Designing an antibody Fv against human PPT2

The target is human lysosomal thioesterase PPT2: SYKPVIVVHGLFDSSYSFRHLLEYINETHPGTVVTVLDLFDGRESLRPLWEQVQGFREAVVPIMAKAPQGVHLICYSQGGLVCRALLSVMDDHNVDSFISLSSPQMGQYGDTDYLKWLFPTSMRSNLYRICYSPWGQEFSICNYWHDPHHDDLYLNASSFLALINGERDHPNATVWRKNFLRVGHLVLIGGPDDGVITPWQSSFFGFYDANETVLEMEEQLVYLRDSFGLKTLLARGAIVRCPMAGISHTAWHSNRTLYETCIEPWLS

The starting Fv, with VH and VL each numbered sequentially: VH: QVQLVQSGAEVKKPGSSVKVSCKASGGTFSSYAISWVRQAPGQGLEYLGYIIPIFGTANYNEKFKGRVTITADKSTSTAYMELSSLRSEDTAVYYCARVDYTEYGSYGMDVWGQGTMVTVSS VL: DVVMTQSPLSLPVTLGQPASISCRSSQSLVYEDGNTYLNWFQQRPGQSPRRLIYKVSNRDSGVPDRFSGSGSGTDFTLKISRVEAEDVGVYYCMQGTHWPYTFGQGTKLEIK

Predicted complex (target, then binder):
Amino acid sequence: SYKPVIVVHGLFDSSYSFRHLLEYINETHPGTVVTVLDLFDGRESLRPLWEQVQGFREAVVPIMAKAPQGVHLICYSQGGLVCRALLSVMDDHNVDSFISLSSPQMGQYGDTDYLKWLFPTSMRSNLYRICYSPWGQEFSICNYWHDPHHDDLYLNASSFLALINGERDHPNATVWRKNFLRVGHLVLIGGPDDGVITPWQSSFFGFYDANETVLEMEEQLVYLRDSFGLKTLLARGAIVRCPMAGISHTAWHSNRTLYETCIEPWLS
Amino acid sequence: QVQLVQSGAEVKKPGSSVKVSCKASGGTFSSYAISWVRQAPGQGLEYLGYIIPIFGTANYNEKFKGRVTITADKSTSTAYMELSSLRSEDTAVYYCARVDYTEYGSYGMDVWGQGTMVTVSS
Amino acid sequence: DVVMTQSPLSLPVTLGQPASISCRSSQSLVYEDGNTYLNWFQQRPGQSPRRLIYKVSNRDSGVPDRFSGSGSGTDFTLKISRVEAEDVGVYYCMQGTHWPYTFGQGTKLEIK
């Protein structure tokens, strides 16, 4: 039988968004228990990410306990950050495949289609004004906002991303790295036509330098210093990169070719 | 430069609701927070909550949760505060105020509306 | 909630003399970014509050240099070196570090 699958949704999202993904899993892996966590739906997805991590942790504990052979995580968009933090804070997780589905793993710095009512073109250069403050850090979007032109503010004010990336000192950083390294595979999915994740390479742990030139994962300080285990995972052959062009942000969980190519092989 | 103009005074009966508006001009509405603060006659200031219009959701003081609703309309650069189930102790001047980051690193309510007197009496 | 305690609550002052207002918080106001989000506001009779000082000691634009702020951690002070007639009003400290943000009770400054 197949390992259970836990699905974690993204910003302004709900369990209904994954109906096609559930169909694909049922067709290729019949009998697989799939749980789409119905927490922090819609506007609740704007709650601070550490609050979300705690809630999702409470939900996954009984599922993992019933599956001693392990589970898989499929985590979409903002949900991929929730899941990565979850794997860091849980010393007893039994996750085999962590499948990150177009998630802003190194942060977000972009005017986006689903946020177009929020972000006129000029606004990405100004969002640091509120995000790097106590007022802004009470909202999830600001927890992973990463303005490459105000990196000093990011490093000092981020209450979430800079911590889980090991970009700012934290007493738990060594333990978080150890816990994250217990994952069997890290499957990174994303692509240039996403339209929301900016830069799209954030889904592969790439990000902008101060000139908005994208540095890939292996060029990032967090990789080179192995701050939370990326270099170790790559050396083990545990990182799978699966880029795919032609997929918009809302279509990653409803594209059959994407599923068959990037997700299906990792659902043992 | 940035100005916040509030709706006019209101007289309400206990048990009813009031909705106060706060229209911003002369700045970028979406990129800052709009706070709501009240002041009962002869009393100090009390924080109700704030909204970041770019995110479309608010953070509420637990004391008022369930009775206060804070919203924003980006198209009109207007924030709203609605307080329901009014009581006589809700009689106060209600202020909106902007929170923004400046080149000097300041945060806090640097621009205030003129205030809206809400009187709750039977 | 963080309790902000001001002292004195009433402060009669002679024109031209100094004034000092104390504000104490029930817990540290140092935020994770190293900043201390302690603000001072002035409310003149019949007017909206006006911010005077942000982040403990920084004067807003247009605020006279006779106003100064100091303090750290949990203890903060607003000083007016030479009180003028236009300084009459109520002064509030406010913390912006810990949600929900809270104000002190206010200090009413009056000219004797």

Every structure here is predicted, and every binding outcome is computed from those structures rather than measured.

Trial 1 combines VH Y101W, T102D and Y104F with VL E32S and N58D. VH Y101 lies against target R129 and hydrogen-bonds to it through its own backbone, VH T102 grazes that arginine, and VL E32 forms a salt bridge with target R168. The other two have no steady contact. Scored against the target, the variant shows a predicted gain in affinity, and all five changes are kept. VH W101 covers target R129 and I130 and hydrogen-bonds to S133, while VL S32 bonds to the backbone of target N156. The broader ring may help, but its share cannot be separated out.

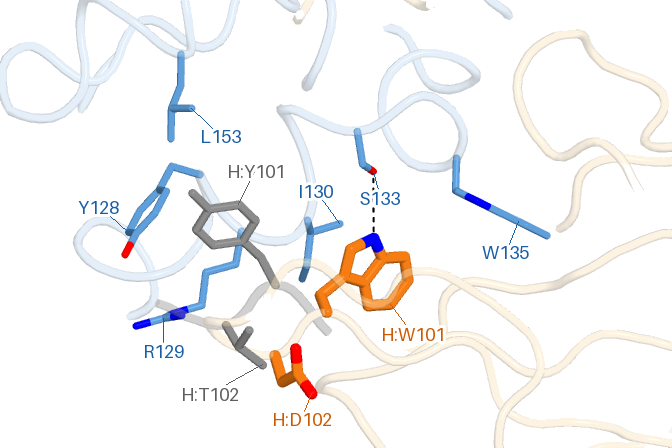
VH Y101W and T102D near target R129, I130 and S133, with old side chains gray, new ones orange and target residues blue. These views use one predicted model apiece and draw its polar contacts as dashes; the text counts only contacts that most of the models share.

Trial 2 makes VH Y50W and W101Y. VH Y50 rests on target W135 and F139 and hydrogen-bonds to the W135 backbone; VH W101 meets target R129, I130 and S133. The pair yields a far looser predicted binder and is dropped. No reliable pose emerges, so contacts cannot explain the loss. Possibly tryptophan is too bulky for the tyrosine's place.

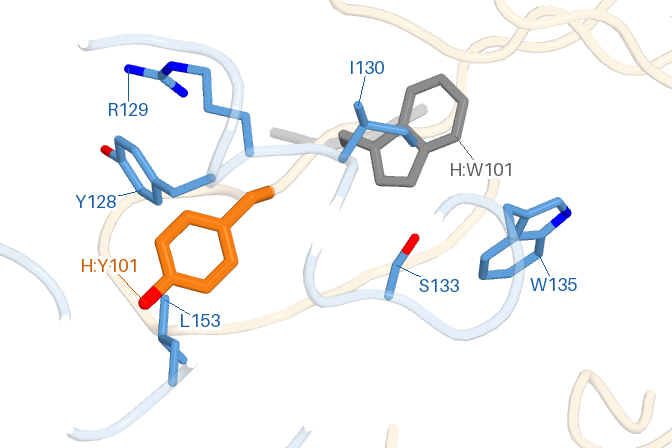
VH W101Y with target R129, I130, S133 and W135.

Trial 3 pairs the same VH W101Y with VH N59H, replacing an asparagine that touches target E138. This variant is predicted to associate about as readily as the best design so far, which stays unchanged. VH H59 hydrogen-bonds to target E138, and VH Y101 to target N126 and R129. Extra hydrogen bonds need not pay, perhaps because polar groups must give up water to form them.

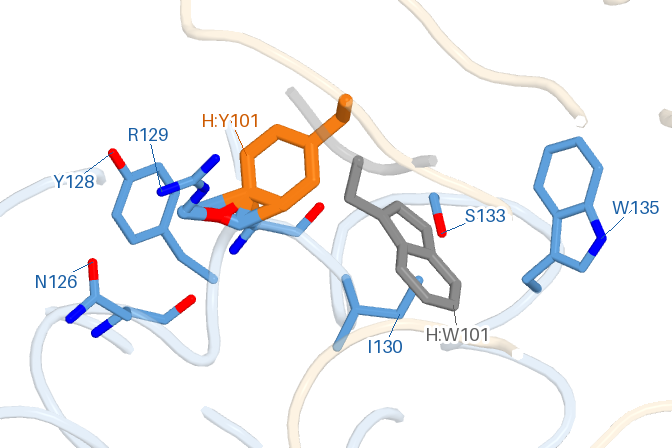
VH W101Y with target N126, Y128, R129 and I130.

Trial 4 tries VH W101Y with VH E103Y, where the glutamate only brushes target R129. I'd call this pair a heavy loser for predicted binding, and it is discarded. The pose is too uncertain to read. Since trial 3 tolerates VH Y101, suspicion falls on VH E103Y here and VH Y50W in trial 2, though neither is tested alone.

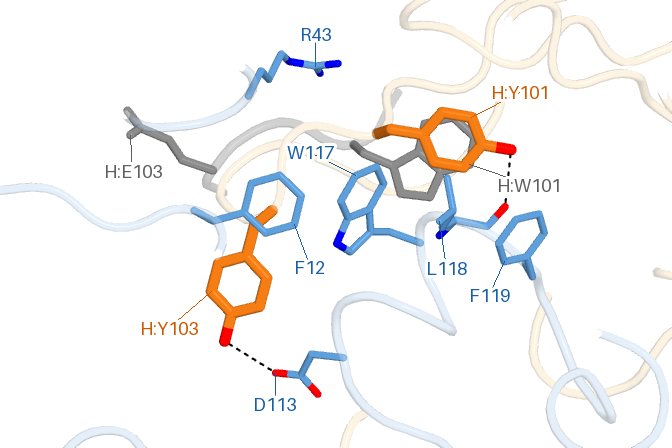
VH W101Y and E103Y, with the old binder laid onto the new pose, near target W117, L118 and F119.

Trial 5 makes VH W101F alone, replacing the ring that lies on target R129 and I130 and hydrogen-bonds to S133. The computed verdict is an improved binder, and the change is carried forward. VH F101 loses the hydrogen bond but nestles against target R129, I130, S133 and W135. The fit of a compact, nonpolar ring seems to matter more here than that bond.

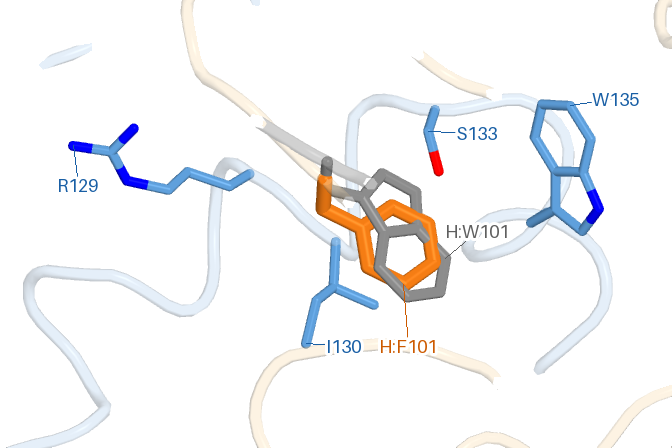
VH W101F among target R129, I130, S133 and W135.

Trial 6 makes VH F101Y and Y107F. Both old rings touch target S133 and W135, and VH F101 also reaches target R129 and I130. The variant shows a predicted loss in affinity and is set aside. VH F107 keeps its predecessor's contacts, whereas VH Y101 loses target S133 and W135. The added hydroxyl may shift that ring, although either change could contribute.

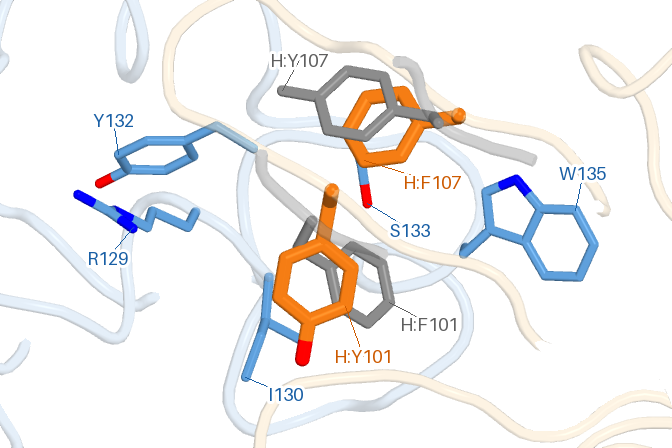
VH F101Y and Y107F near target R129, I130, S133 and W135.

Trial 7 combines VH S31F and F104Y with VL Y31W and S32R. VH S31 grazes target I130, VH F104 has no steady partner, VL Y31 rests on target P134, and VL S32 bonds to the backbone of target N156. Together they yield a slightly tighter predicted binder, now the best design so far. VH F31 reaches target M123, N126 and I130, and VL W31 spreads over target Y132, S133, P134, Q137 and A157. VL R32 bonds to the backbone of target A157 but sits near target R168, so charge repulsion may offset some of the added packing.

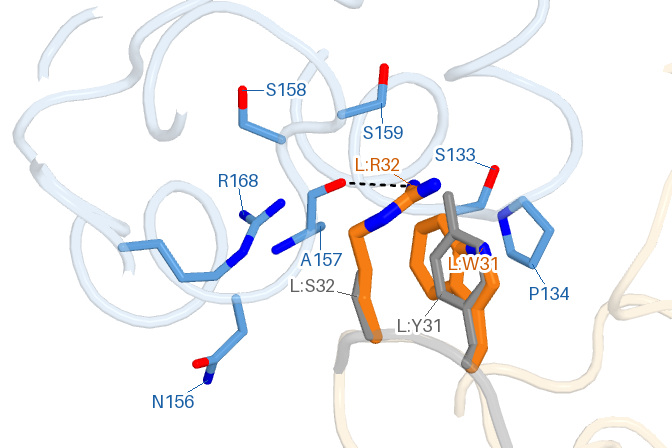
VL Y31W and S32R near target P134, A157 and R168.

Trial 8 makes VH F31S, taking the ring off target M123, N126 and I130, and VL H98R, at a position without steady contact. The variant is expected to associate about as readily as the best design so far and is not adopted. VH S31 just brushes target I130, and VL R98 finds no partner. The phenylalanine's contacts therefore appear dispensable.

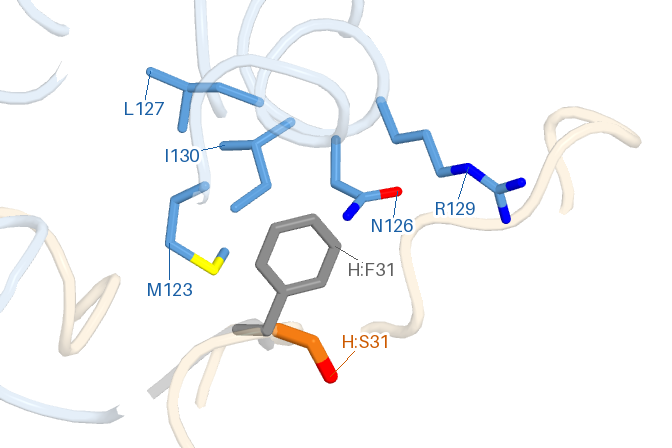
VH F31S beside target M123, N126 and I130.

Trial 9 makes VH F55Y, VH T57L and VL R32V. VH F55 sits among target F119, L127, I130, F139, I141 and C142; VH T57 touches target L46 and F139; VL R32 meets target A157 and S159. I'd call this set a loser by a wide margin in predicted binding, and it is dropped. VH Y55 keeps target L127 and C142 but trades the rest for L115 and C131, and the VH G56 backbone loses its bond to target R43. VH L57 keeps the same partners, while VL V32 only rests on target A157. A hydroxyl in a hydrophobic pocket is a plausible cause, though not an isolated one.

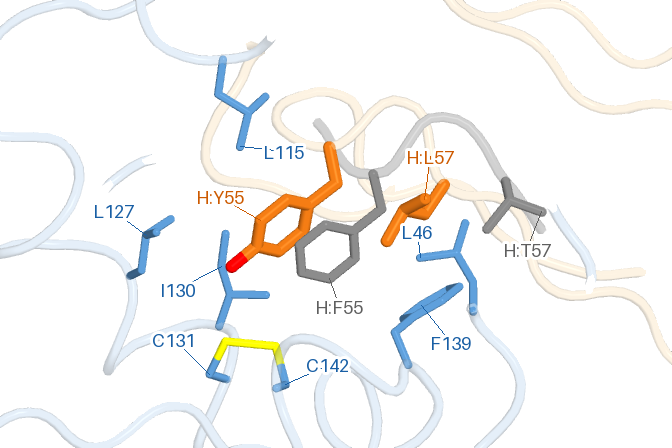
VH F55Y and T57L among target L46, L127, F139 and C142.

Trial 10 again removes the ring from target M123, N126 and I130 with VH F31S, now alongside VH V99T, whose valine touches target W135. The computed verdict is a probably impaired binder, so neither change is kept. Neither new residue holds a steady contact. Given trial 8, the likelier cost is putting a polar threonine where valine met the tryptophan.

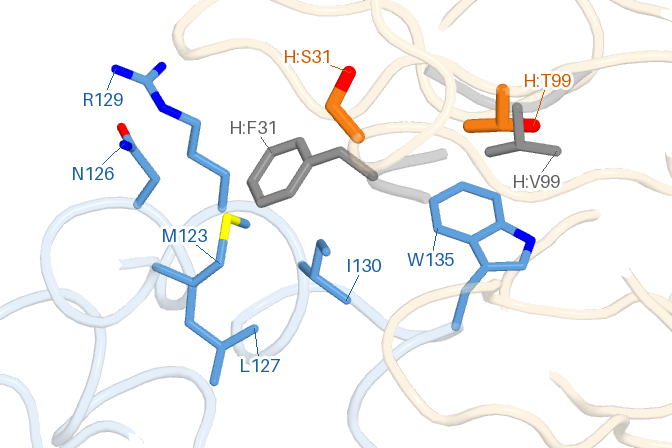
VH F31S and V99T with target M123, I130 and W135.

Trial 11 combines VH F31S and T57A with VL K55E and Y101R. VH F31 has the contacts just described, VH T57 touches target L46 and F139, and VL K55 has no steady partner. VL Y101 lies on target W135 and bonds to the P134 backbone. The variant shows a slight predicted gain in affinity and is carried forward. VL R101 stays on target W135 and adds a salt bridge to E138, which also gains a hydrogen bond from VH Y50. VH A57 retains target F139, and VH S31 grazes target I130. Pairing the glutamate's charge may explain the gain, but the result belongs to the whole set.

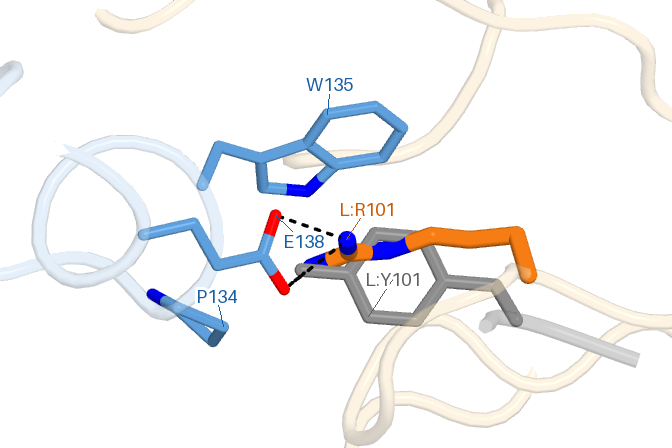
VL Y101R with target P134, W135 and E138.

Trial 12 makes VH G27Y and G108P with VL G34S, E55K and G96S. VL G96 brushes target P134 and W135, and the others have no steady contact. These changes yield a slightly tighter predicted binder and are all kept. VH P108 and VL S96 both settle against target W135, and VH S106 gains a hydrogen bond to it, while VH Y107 loses target S133 and P134. Enclosing the tryptophan may help, as may stiffening the loops by replacing glycines.

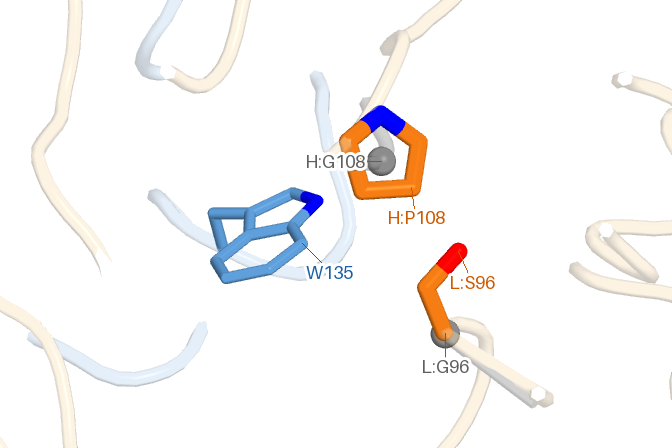
VL G96S and VH G108P around target W135.

Trial 13 makes VH A57V and F101W. The alanine touches target F139, and the phenylalanine target R129, I130, S133 and W135. The variant is predicted to associate less readily than the best design so far and is dropped. VH V57 adds target R43 and L46, but VH W101 lacks the target S133 contact, and VH F55 loses target L127 and I141. The larger residues may disturb neighboring packing, consistent with the preference for phenylalanine in trial 5.

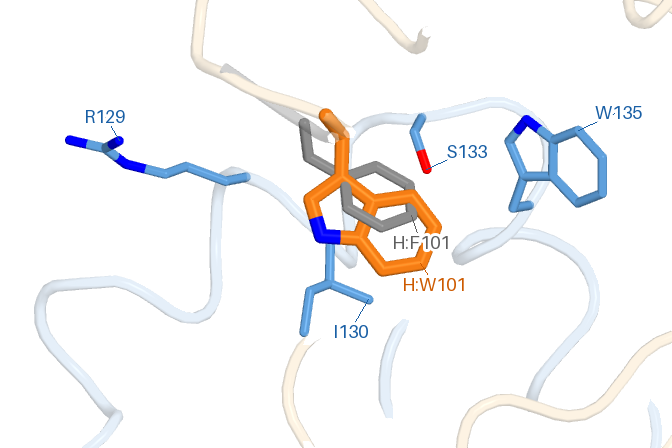
VH F101W among target R129, I130, S133 and W135.

Trial 14 makes VH G56S, where the glycine backbone hydrogen-bonds to target R43. I'd call it neutral for predicted binding, and glycine stays. Some contacts shift elsewhere, but serine keeps the bond, presumably because it needs no particular side chain.

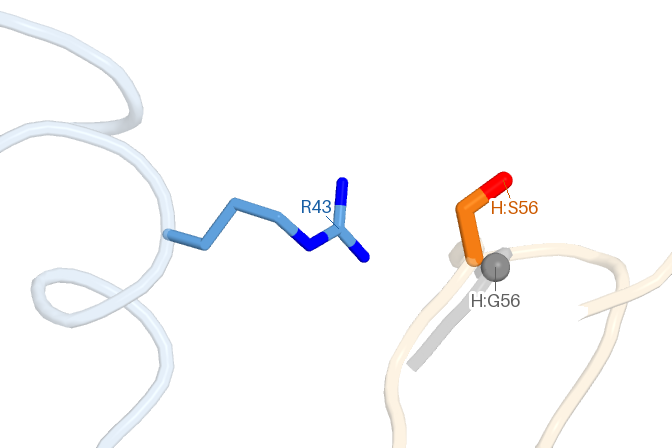
VH G56S beside target R43.

Trial 15 makes VH G56E, at that same partner of target R43, and VL S34G, where serine has no steady contact. The computed verdict is an equivalent binder, and the pair is not adopted. VH E56 keeps the backbone bond without forming a salt bridge, and VL G34 finds no partner, which may be why little changes.

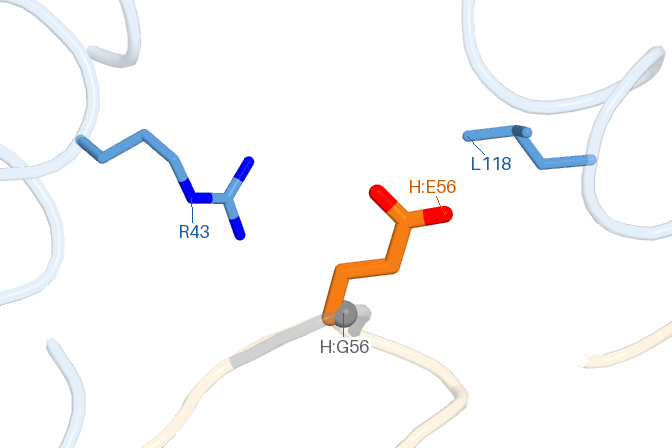
VH G56E with target R43 and L118.

The overall best is the trial 12 design, predicted to bind far better than the start, with a confidently modelled interface. It carries VH G27Y, T57A, Y101F, T102D and G108P, and VL Y31W, E32R, G34S, N58D, G96S and Y101R.

Its sequence is: VH: QVQLVQSGAEVKKPGSSVKVSCKASGYTFSSYAISWVRQAPGQGLEYLGYIIPIFGAANYNEKFKGRVTITADKSTSTAYMELSSLRSEDTAVYYCARVDFDEYGSYPMDVWGQGTMVTVSS VL: DVVMTQSPLSLPVTLGQPASISCRSSQSLVWRDSNTYLNWFQQRPGQSPRRLIYKVSDRDSGVPDRFSGSGSGTDFTLKISRVEAEDVGVYYCMQSTHWPRTFGQGTKLEIK

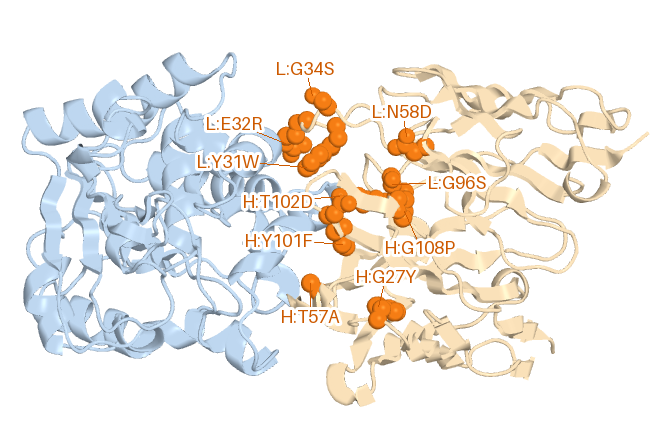
The whole final complex, with the target pale blue, the binder pale orange and side chains that differ from the start as orange spheres.

The predictions favor a binder that surrounds target W135, here with VH Y47, Y50, V99, F101 and P108 and VL S96 and R101. The firmest lesson is phenylalanine at VH 101, which beats tryptophan in a direct comparison. Hydrophobic VH I52, I54 and F55 cover the patch around target L127, I130 and F139. Favored sets of changes also place a broad aromatic at VL 31, over target P134, and a positive charge at VL 101, facing target E138. VH 31 and VH 56 appear tolerant, the latter binding through its backbone.

On the evidence of combined changes, the predictions argue against adding a hydroxyl at VH 55 or VH 101, and probably at VH 99, and against tryptophan at VH 50 or tyrosine at VH 103. Overall they favor a close nonpolar fit over extra bulk or extra hydrogen bonds.